# Minibinder substitutions against a bacterial ribbon-helix-helix protein

The target is a bacterial ribbon-helix-helix domain-containing protein.

Target sequence: MRDRRSVVRVQTGVRMEKRILQVLKALANSLDLTLGDLLEGIVLHAFEGKAPFSPGTLEKIRTLRQVYDLDLEAADSHQLTEPPAGPSRRRASRKTNARHR

Starting binder: PSERYRRLKEGLSPEQKEWAKIFMHSLDDDLARLYDYGEGSATAVEIGEDILEVIAKNPEKAENVARRLLANQ

Predicted structure:
Amino acid sequence: MRDRRSVVRVQTGVRMEKRILQVLKALANSLDLTLGDLLEGIVLHAFEGKAPFSPGTLEKIRTLRQVYDLDLEAADSHQLTEPPAGPSRRRASRKTNARHR
Amino acid sequence: PSERYRRLKEGLSPEQKEWAKIFMHSLDDDLARLYDYGEGSATAVEIGEDILEVIAKNPEKAENVARRLLANQ
């Protein structure tokens, strides 16, 4: 179902785990999509509770994960951390006694 | 293709070149054309360089991935 819908797109920035982004970029190229198109498709499928990828595409993803050493799994989501930034650069942005919600 | 791509490919052994061909052909037609004919977008060249570097630096991983891809054909 090829769409003819006119939409408004905006640009925003995100910080993302490096290997996830590497795999996404290579996958977008493999599917002849921009990164934005790929992400929109994934998100719309997720919003509808649908799997976004065919078995053939999942096999390509498996190969790309091995190329980039992406061993993170869905169970790791929301469990990821970054090394602490030095105080002179970013003041301690995560405090031990802060309740962040 | 880029000079880095060309040097990476030339540095591979014949066996490593065969693995590279298997990897790039399995992923998409643009990477297949890059491997076979040296034709590709800047994005395809970047991905190709990443693949060739993995093959050069980790031949055991490269062999294992290539074997899996061949078994799936």
């Amino acid at each position: 179902m090829r769409d003819r819908r006119s939409v408004v797109r905006v640009q925003t920035g995100v910080r993302m785990e490096k290997r996830i982004l590497q795999v996404l970029k290579a996958l977008a190229n493999s599917l002849d999509l921009t990164l934005g198109d790929l992400l929109e498709g994934i998100v719309l499928h997720a919003f509808e509770g649908k799997a976004p990828f065919s078995p053939g595409t999942l096999e390509k993803i498996r190969t790309l994960r091995q190329v980039y050493d992406l061993d993170l799994e869905a169970a790791d989501s929301h469990q990821l951390t970054e090394p602490p930034a030095g105080p002179s650069r970013r003041r301690a942005s995560r405090k031990t006694n802060a309740r962040h919600r | 293709p880029s000079e880095r791509y060309r040097r990476l490919k030339e540095g591979l052994s014949p066996e490593q070149k065969e693995w590279a061909k298997i990897f790039m052909h399995s992923l998409d037609d643009d990477l297949a054309r890059l491997y076979d004919y040296g034709e590709g977008s800047a994005t395809a060249v970047e991905i190709g360089e990443d693949i060739l570097e993995v093959i050069a630096k980790n031949p055991e991983k490269a062999e294992n991935v290539a074997r899996r891809l061949l078994a799936n054909q």

Nothing here was measured experimentally; both the structures and the binding effects are computational predictions.

## R68P

The predicted affinity conferred by R68P trails that of the starting design. In binder helix 5, R68 forms a salt bridge with target E59, hydrogen-bonds to target T63 and Q66, and rests against target R62 despite their like charges. The proline variant cannot be placed reliably on the target. Proline lacks arginine's polar groups and probably strains the helix too.

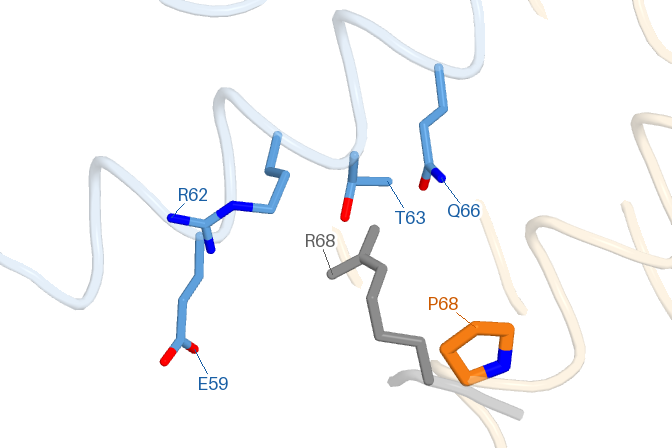
R68P, with the old side chain in gray, the new one in orange, and target E59, R62, T63 and Q66 in blue. Dashes in these pictures mark polar contacts in a single prediction; a bond that most other predictions lack is treated as absent in the text.

## I47V

Compared with the starting design, I47V produces looser predicted binding. I47, in binder helix 4, lies against target A26 and N29. Valine may be too short to cover that patch, but there is no dependable model of this complex to check.

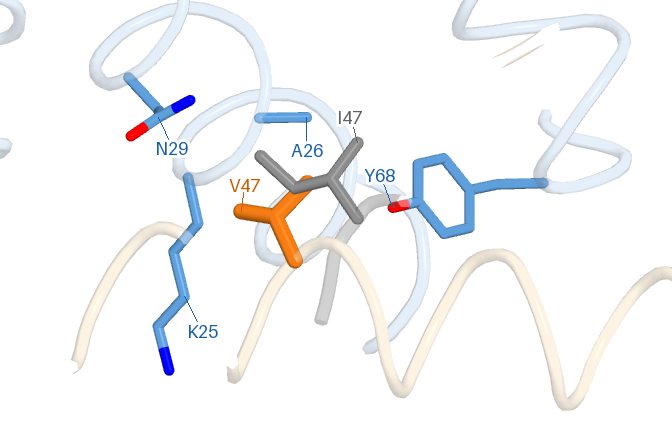
I47V with target K25, A26, N29 and Y68.

## V54F

What V54F does, basically, is boost predicted binding, making this variant the current lead. Valine at this helix 4 position reaches only target V67, while phenylalanine also covers target Q66. The broader packing apparently outweighs binder K61 losing its salt bridge to target D69 and its hydrogen bond to the target's Q66 backbone.

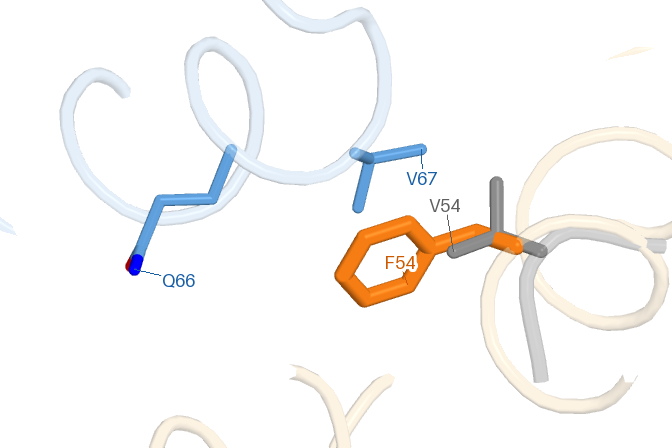
V54F beside target Q66 and V67.

## F23I

Against the current lead, F23I is predicted to make a far better binder, and it is carried forward with V54F. In helix 2, F23 sits against target V67, whereas isoleucine only grazes target T63. The contacts don't explain the gain, though removing the ring might ease crowding.

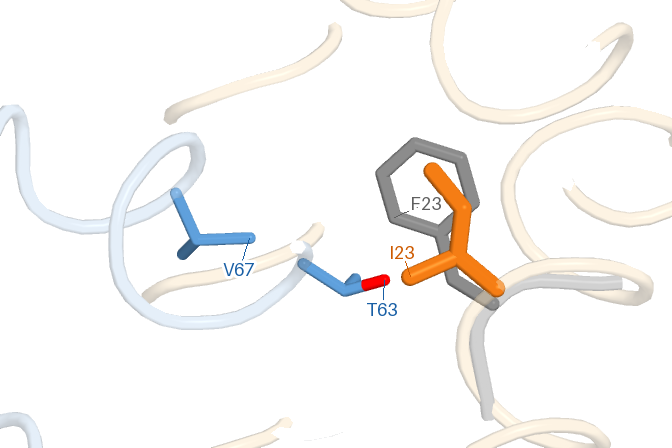
F23I near target T63 and V67.

## I47Y+V65L

The modelled affinity of I47Y+V65L falls below that of the current lead. Tyrosine keeps the packing on target A26 and N29 and adds a hydrogen bond to the target's K25 backbone. In helix 5, leucine extends valine's contact with target Q66 to target T63. However, binder D28 loses its hydrogen bonds to target N29 and S30, and binder R68 its bond to target T63, so the extra bulk may shift the fit.

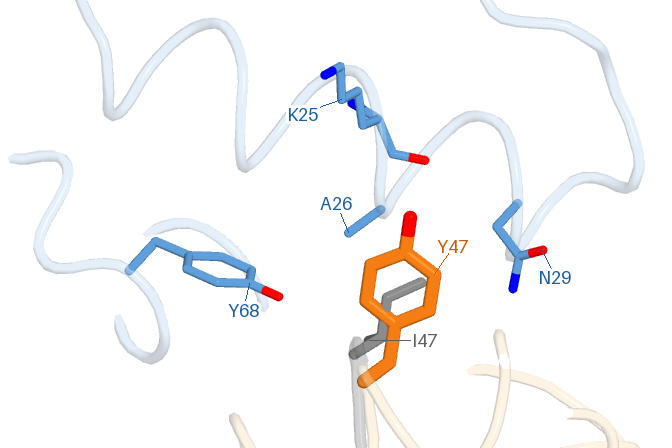
I47Y with target K25, A26, N29 and Y68.

## D50Y+R68L

D50Y+R68L produces far looser predicted binding than the current lead. In helix 4, D50 touches and hydrogen-bonds to target Y68; tyrosine offers only packing, against target V67 and Y68. Leucine gives up the whole polar network of binder R68 and finds no lasting contact, while binder D28 loses its bond to target S30. The missing polar interactions are the likely cost, though neither substitution is isolated.

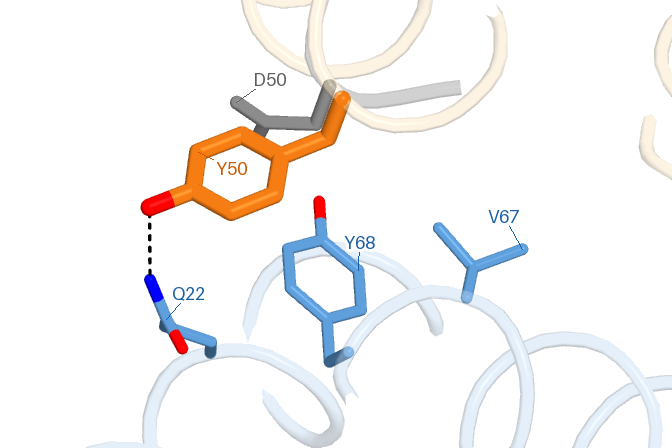
D50Y with target Q22, V67 and Y68.

## F54V

What F54V does is sharply reduce computed binding. Going back to valine keeps the contact with target V67 but drops target Q66, and binder I51 also comes away from target V67. This suggests the ring supports its neighbor's packing as well as its own.

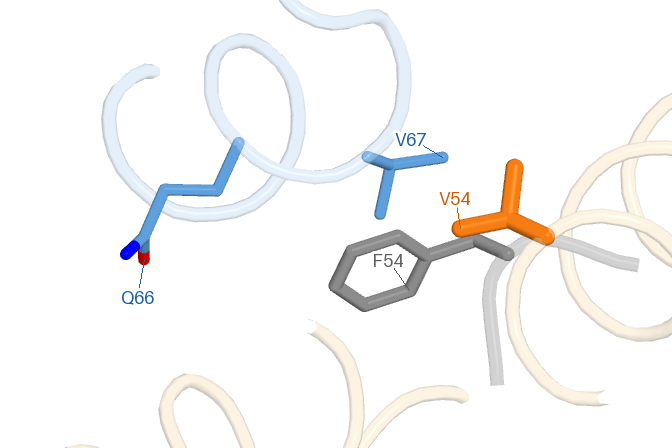
F54V beside target Q66 and V67.

## S26R+V65A

Against the current lead, S26R+V65A is predicted to give a poorer binder. In helix 2, arginine only brushes target K60, as serine does. Alanine swaps valine's packing on target Q66 for glancing contact with target T63 and Q66. Binder L69 and N72 gain contacts, but target T63 loses its packing with binder L27 and its hydrogen bond with binder R68, and binder T43 leaves target N29. That looks like an unfavorable trade.

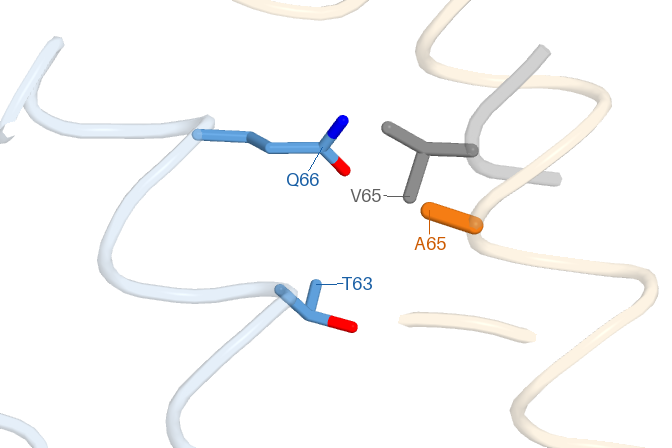
V65A near target T63 and Q66.

## D50I+R68D

The predicted affinity conferred by D50I+R68D lags far behind that of the current lead. Isoleucine still meets target Y68 but cannot hydrogen-bond to it. Aspartate loses arginine's network and puts a negative charge near target E59, plausibly turning attraction into repulsion. New packing by binder V65 and N72 apparently doesn't compensate.

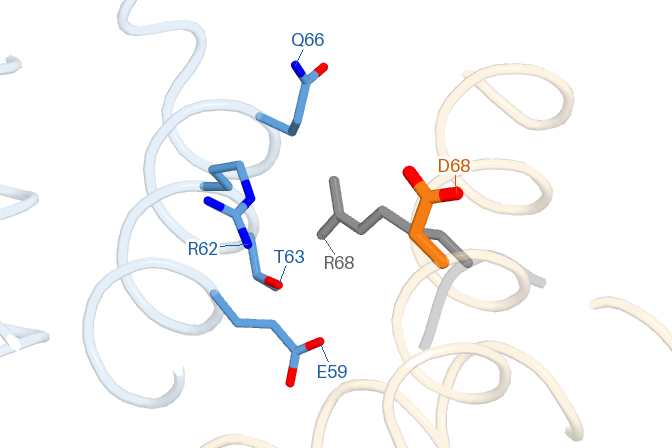
R68D with target E59, R62, T63 and Q66.

## I23R

Compared with the current lead, I23R produces much weaker predicted binding. Isoleucine hardly meets target T63, and the arginine variant yields no trustworthy bound arrangement. Since phenylalanine also does worse here, the position seems to prefer a compact hydrophobic side chain.

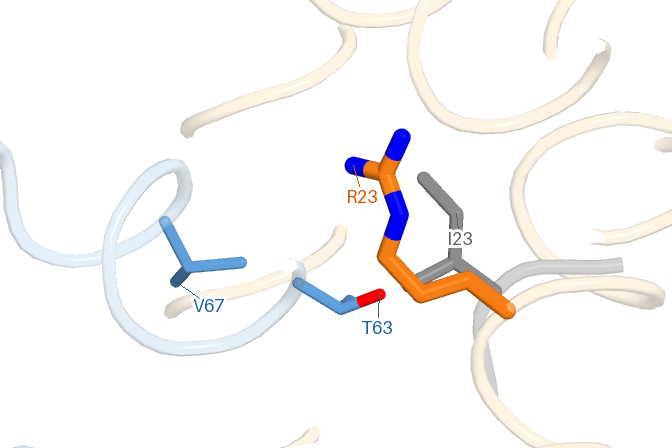
I23R near target T63 and V67.

## V65E

Basically, V65E leaves predicted binding about as it was, and it is not kept. Glutamate trades valine's contact with target Q66 for packing and a hydrogen bond on target T63. Binder R68 meanwhile loses its hydrogen bonds to both residues, so gains and losses may cancel.

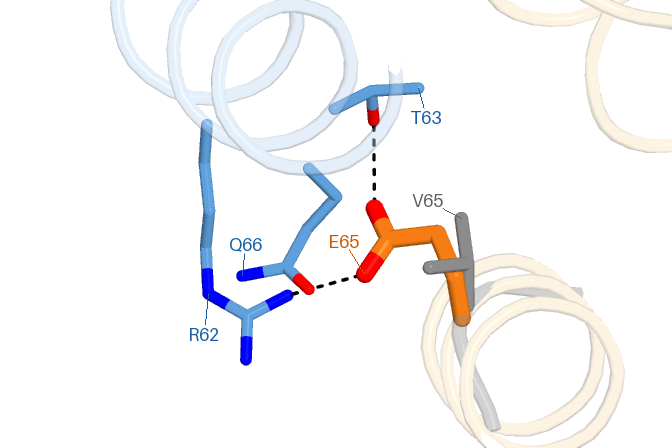
V65E with target R62, T63 and Q66.

## S26W+I47F

S26W+I47F is expected to bind less well than the current lead. Tryptophan covers target E59 and K60, where serine makes little contact, and phenylalanine adds target K25 to isoleucine's patch. Yet binder L27 stops packing against target K60 and T63, and binder D28 loses its hydrogen bond to target N29. One or both rings may displace more useful contacts.

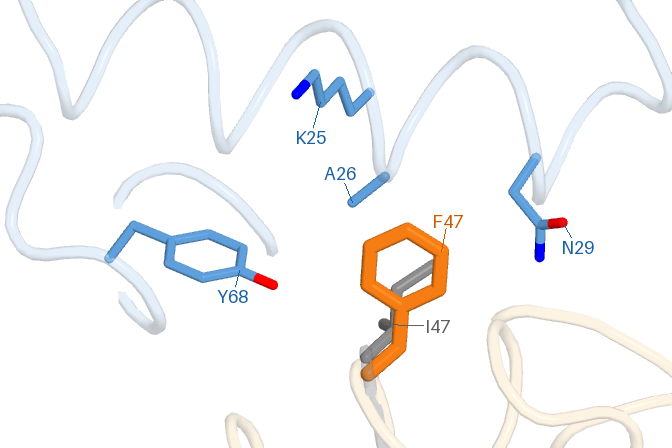
I47F with target K25, A26, N29 and Y68.

## D28I

The computed affinity with D28I is far below that of the current lead. From a binder loop, D28 hydrogen-bonds to target N29 and the backbone of target S30. Isoleucine retains only the packing against S30, and a branched hydrophobic group probably suits this polar spot poorly.

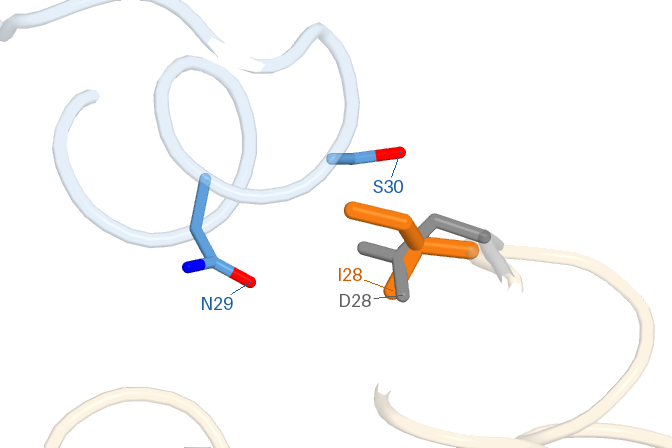
D28I beside target N29 and S30.

## I47T+F54W

Relative to the current lead, I47T+F54W produces far looser modelled binding. Tryptophan preserves the packing on target Q66 and V67 and adds a hydrogen bond to the Q66 backbone. Threonine, though, gives up isoleucine's hold on target A26 and N29 and only skims target A26 and Y68. Binder D28 also loses its bond to target N29. Either substitution could contribute to the drop.

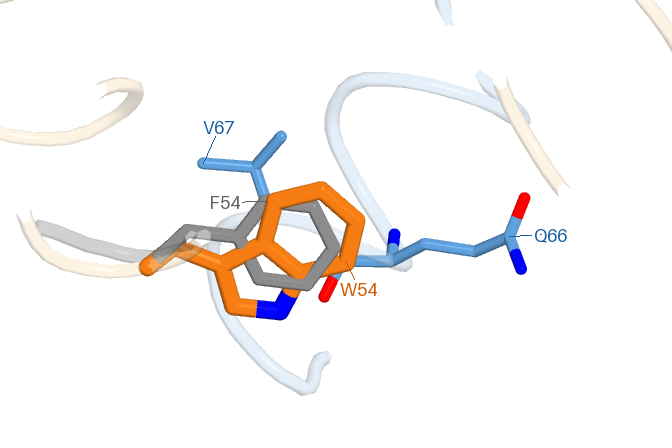
F54W beside target Q66 and V67.

## S41T+I47T

What S41T+I47T does is reduce predicted binding. Neither serine nor threonine at binder loop position 41 engages the target consistently, while T47 again loses isoleucine's packing. That makes I47T the likelier cause, although this pair cannot establish it.

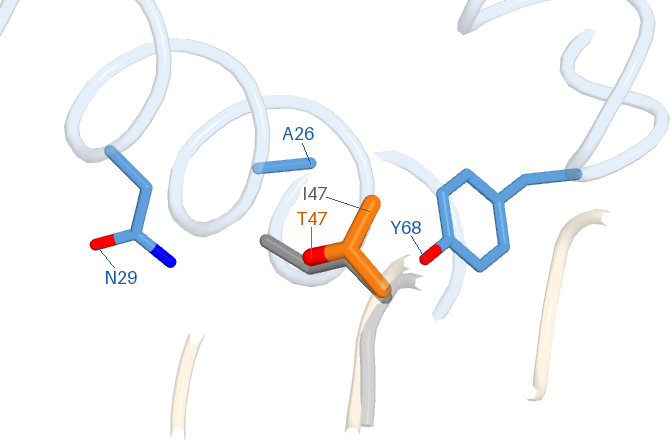
I47T with target A26, N29 and Y68.

## D28S+T43E

Against the current lead, D28S+T43E is predicted to give a better binder, so both substitutions join F23I and V54F. Serine stays against target S30 without aspartate's hydrogen bonds. In helix 4, glutamate only brushes target N29, where threonine packs. These thinner contacts don't explain the gain or show which substitution is responsible. Together with D28I, the result suggests that being small and polar matters more at binder position 28 than those particular bonds.

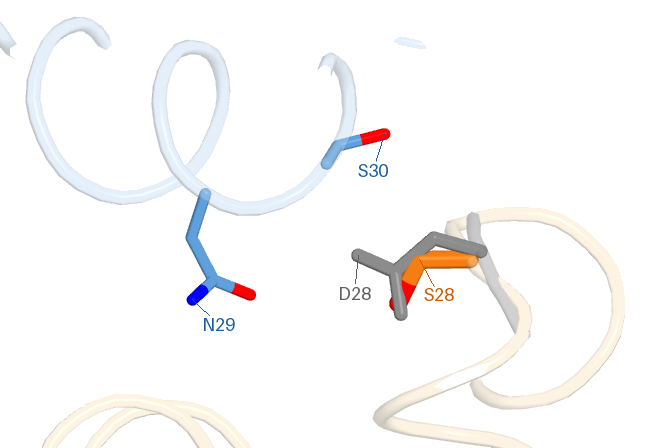
D28S beside target N29 and S30.

## L27T

The predicted affinity conferred by L27T trails that of the current lead. This helix 2 residue keeps its backbone hydrogen bonds to target S30 and K60, but leucine's packing against target K60, T63 and L64 disappears. New hydrogen bonds from binder S28 and D30 to target N29 seem unable to replace that nonpolar contact.

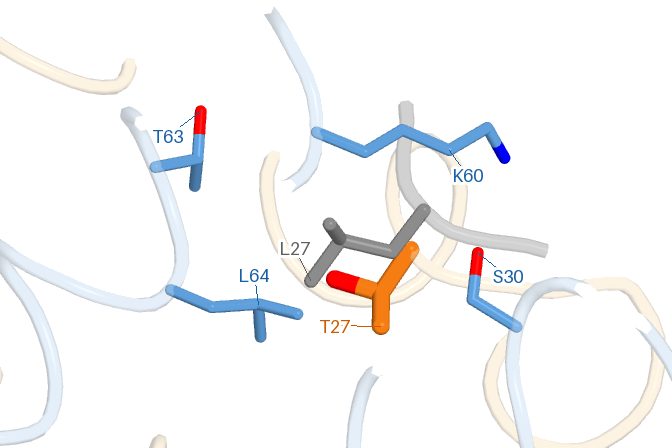
L27T with target S30, K60, T63 and L64.

## I47T

On its own, I47T produces looser predicted binding than the current lead. Close contact with target A26 and N29 again dwindles to a light touch on target A26 and Y68. This isolates a cost for threonine, which is probably too small and polar for the patch.

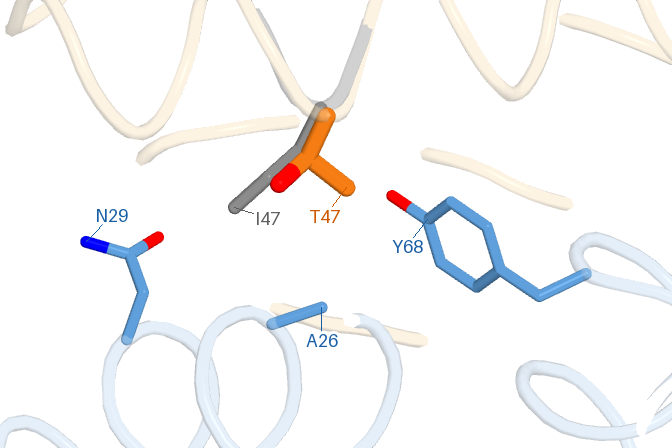
I47T near target A26, N29 and Y68.

## D50R

D50R basically leaves computed binding unchanged, and the current lead stays. Arginine replaces the hydrogen bond to target Y68 with one to the backbone of target V67 and lies against both, while binder L27 loses its backbone bond to target K60. Tolerance of a charge reversal suggests that hydrogen bonding matters more here than charge.

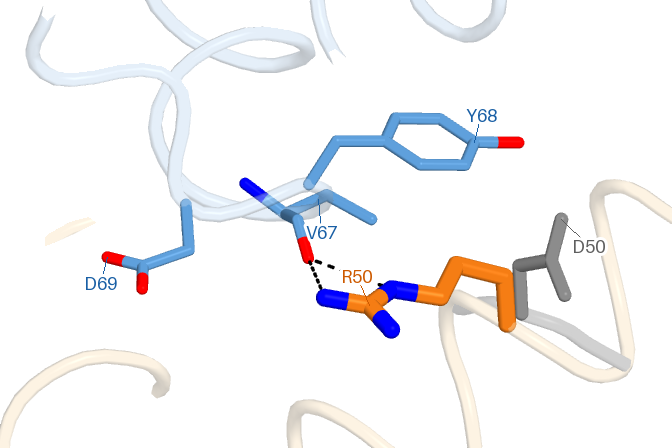
D50R with target V67, Y68 and D69.

## F23I+D28S+T43E+V54F

The best design of the series carries F23I+D28S+T43E+V54F and is predicted to bind far better than the start, with a confidently modelled interface.

Final binder: PSERYRRLKEGLSPEQKEWAKIIMHSLSDDLARLYDYGEGSAEAVEIGEDILEFIAKNPEKAENVARRLLANQ

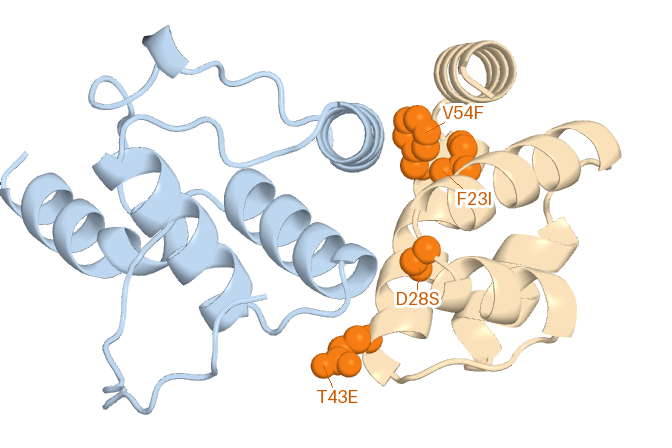
The final complex, with the target in pale blue, the binder in pale orange, and side chains that differ from the start as orange spheres.

## What this target wants from a binder

The predictions favor well-sized hydrophobic side chains against the target's helices: binder L27 on target K60, T63 and L64, binder I47 on target A26 and N29, and binder I51 and F54 around target V67. Phenylalanine beats valine at binder position 54, while isoleucine is preferred at 23 despite making little contact.

Among polar contacts, the models favor binder R68, which reaches target E59, T63 and Q66, and a hydrogen-bonding side chain at binder position 50, either aspartate or arginine. Binder K61 pairs with target D69. Binder position 65 accepts valine or glutamate, and serine at 28 is favored in combination with E43.

The binder substitutions to avoid, going by the predictions, are proline at 68, arginine at 23, isoleucine at 28, and smaller side chains at 27, 47 or 54. Aromatics at 47 and leucine or aspartate at 68 also fare poorly, though they appear only in pairs. Added contacts are no guarantee of tighter predicted binding, so check what the neighboring residues lose.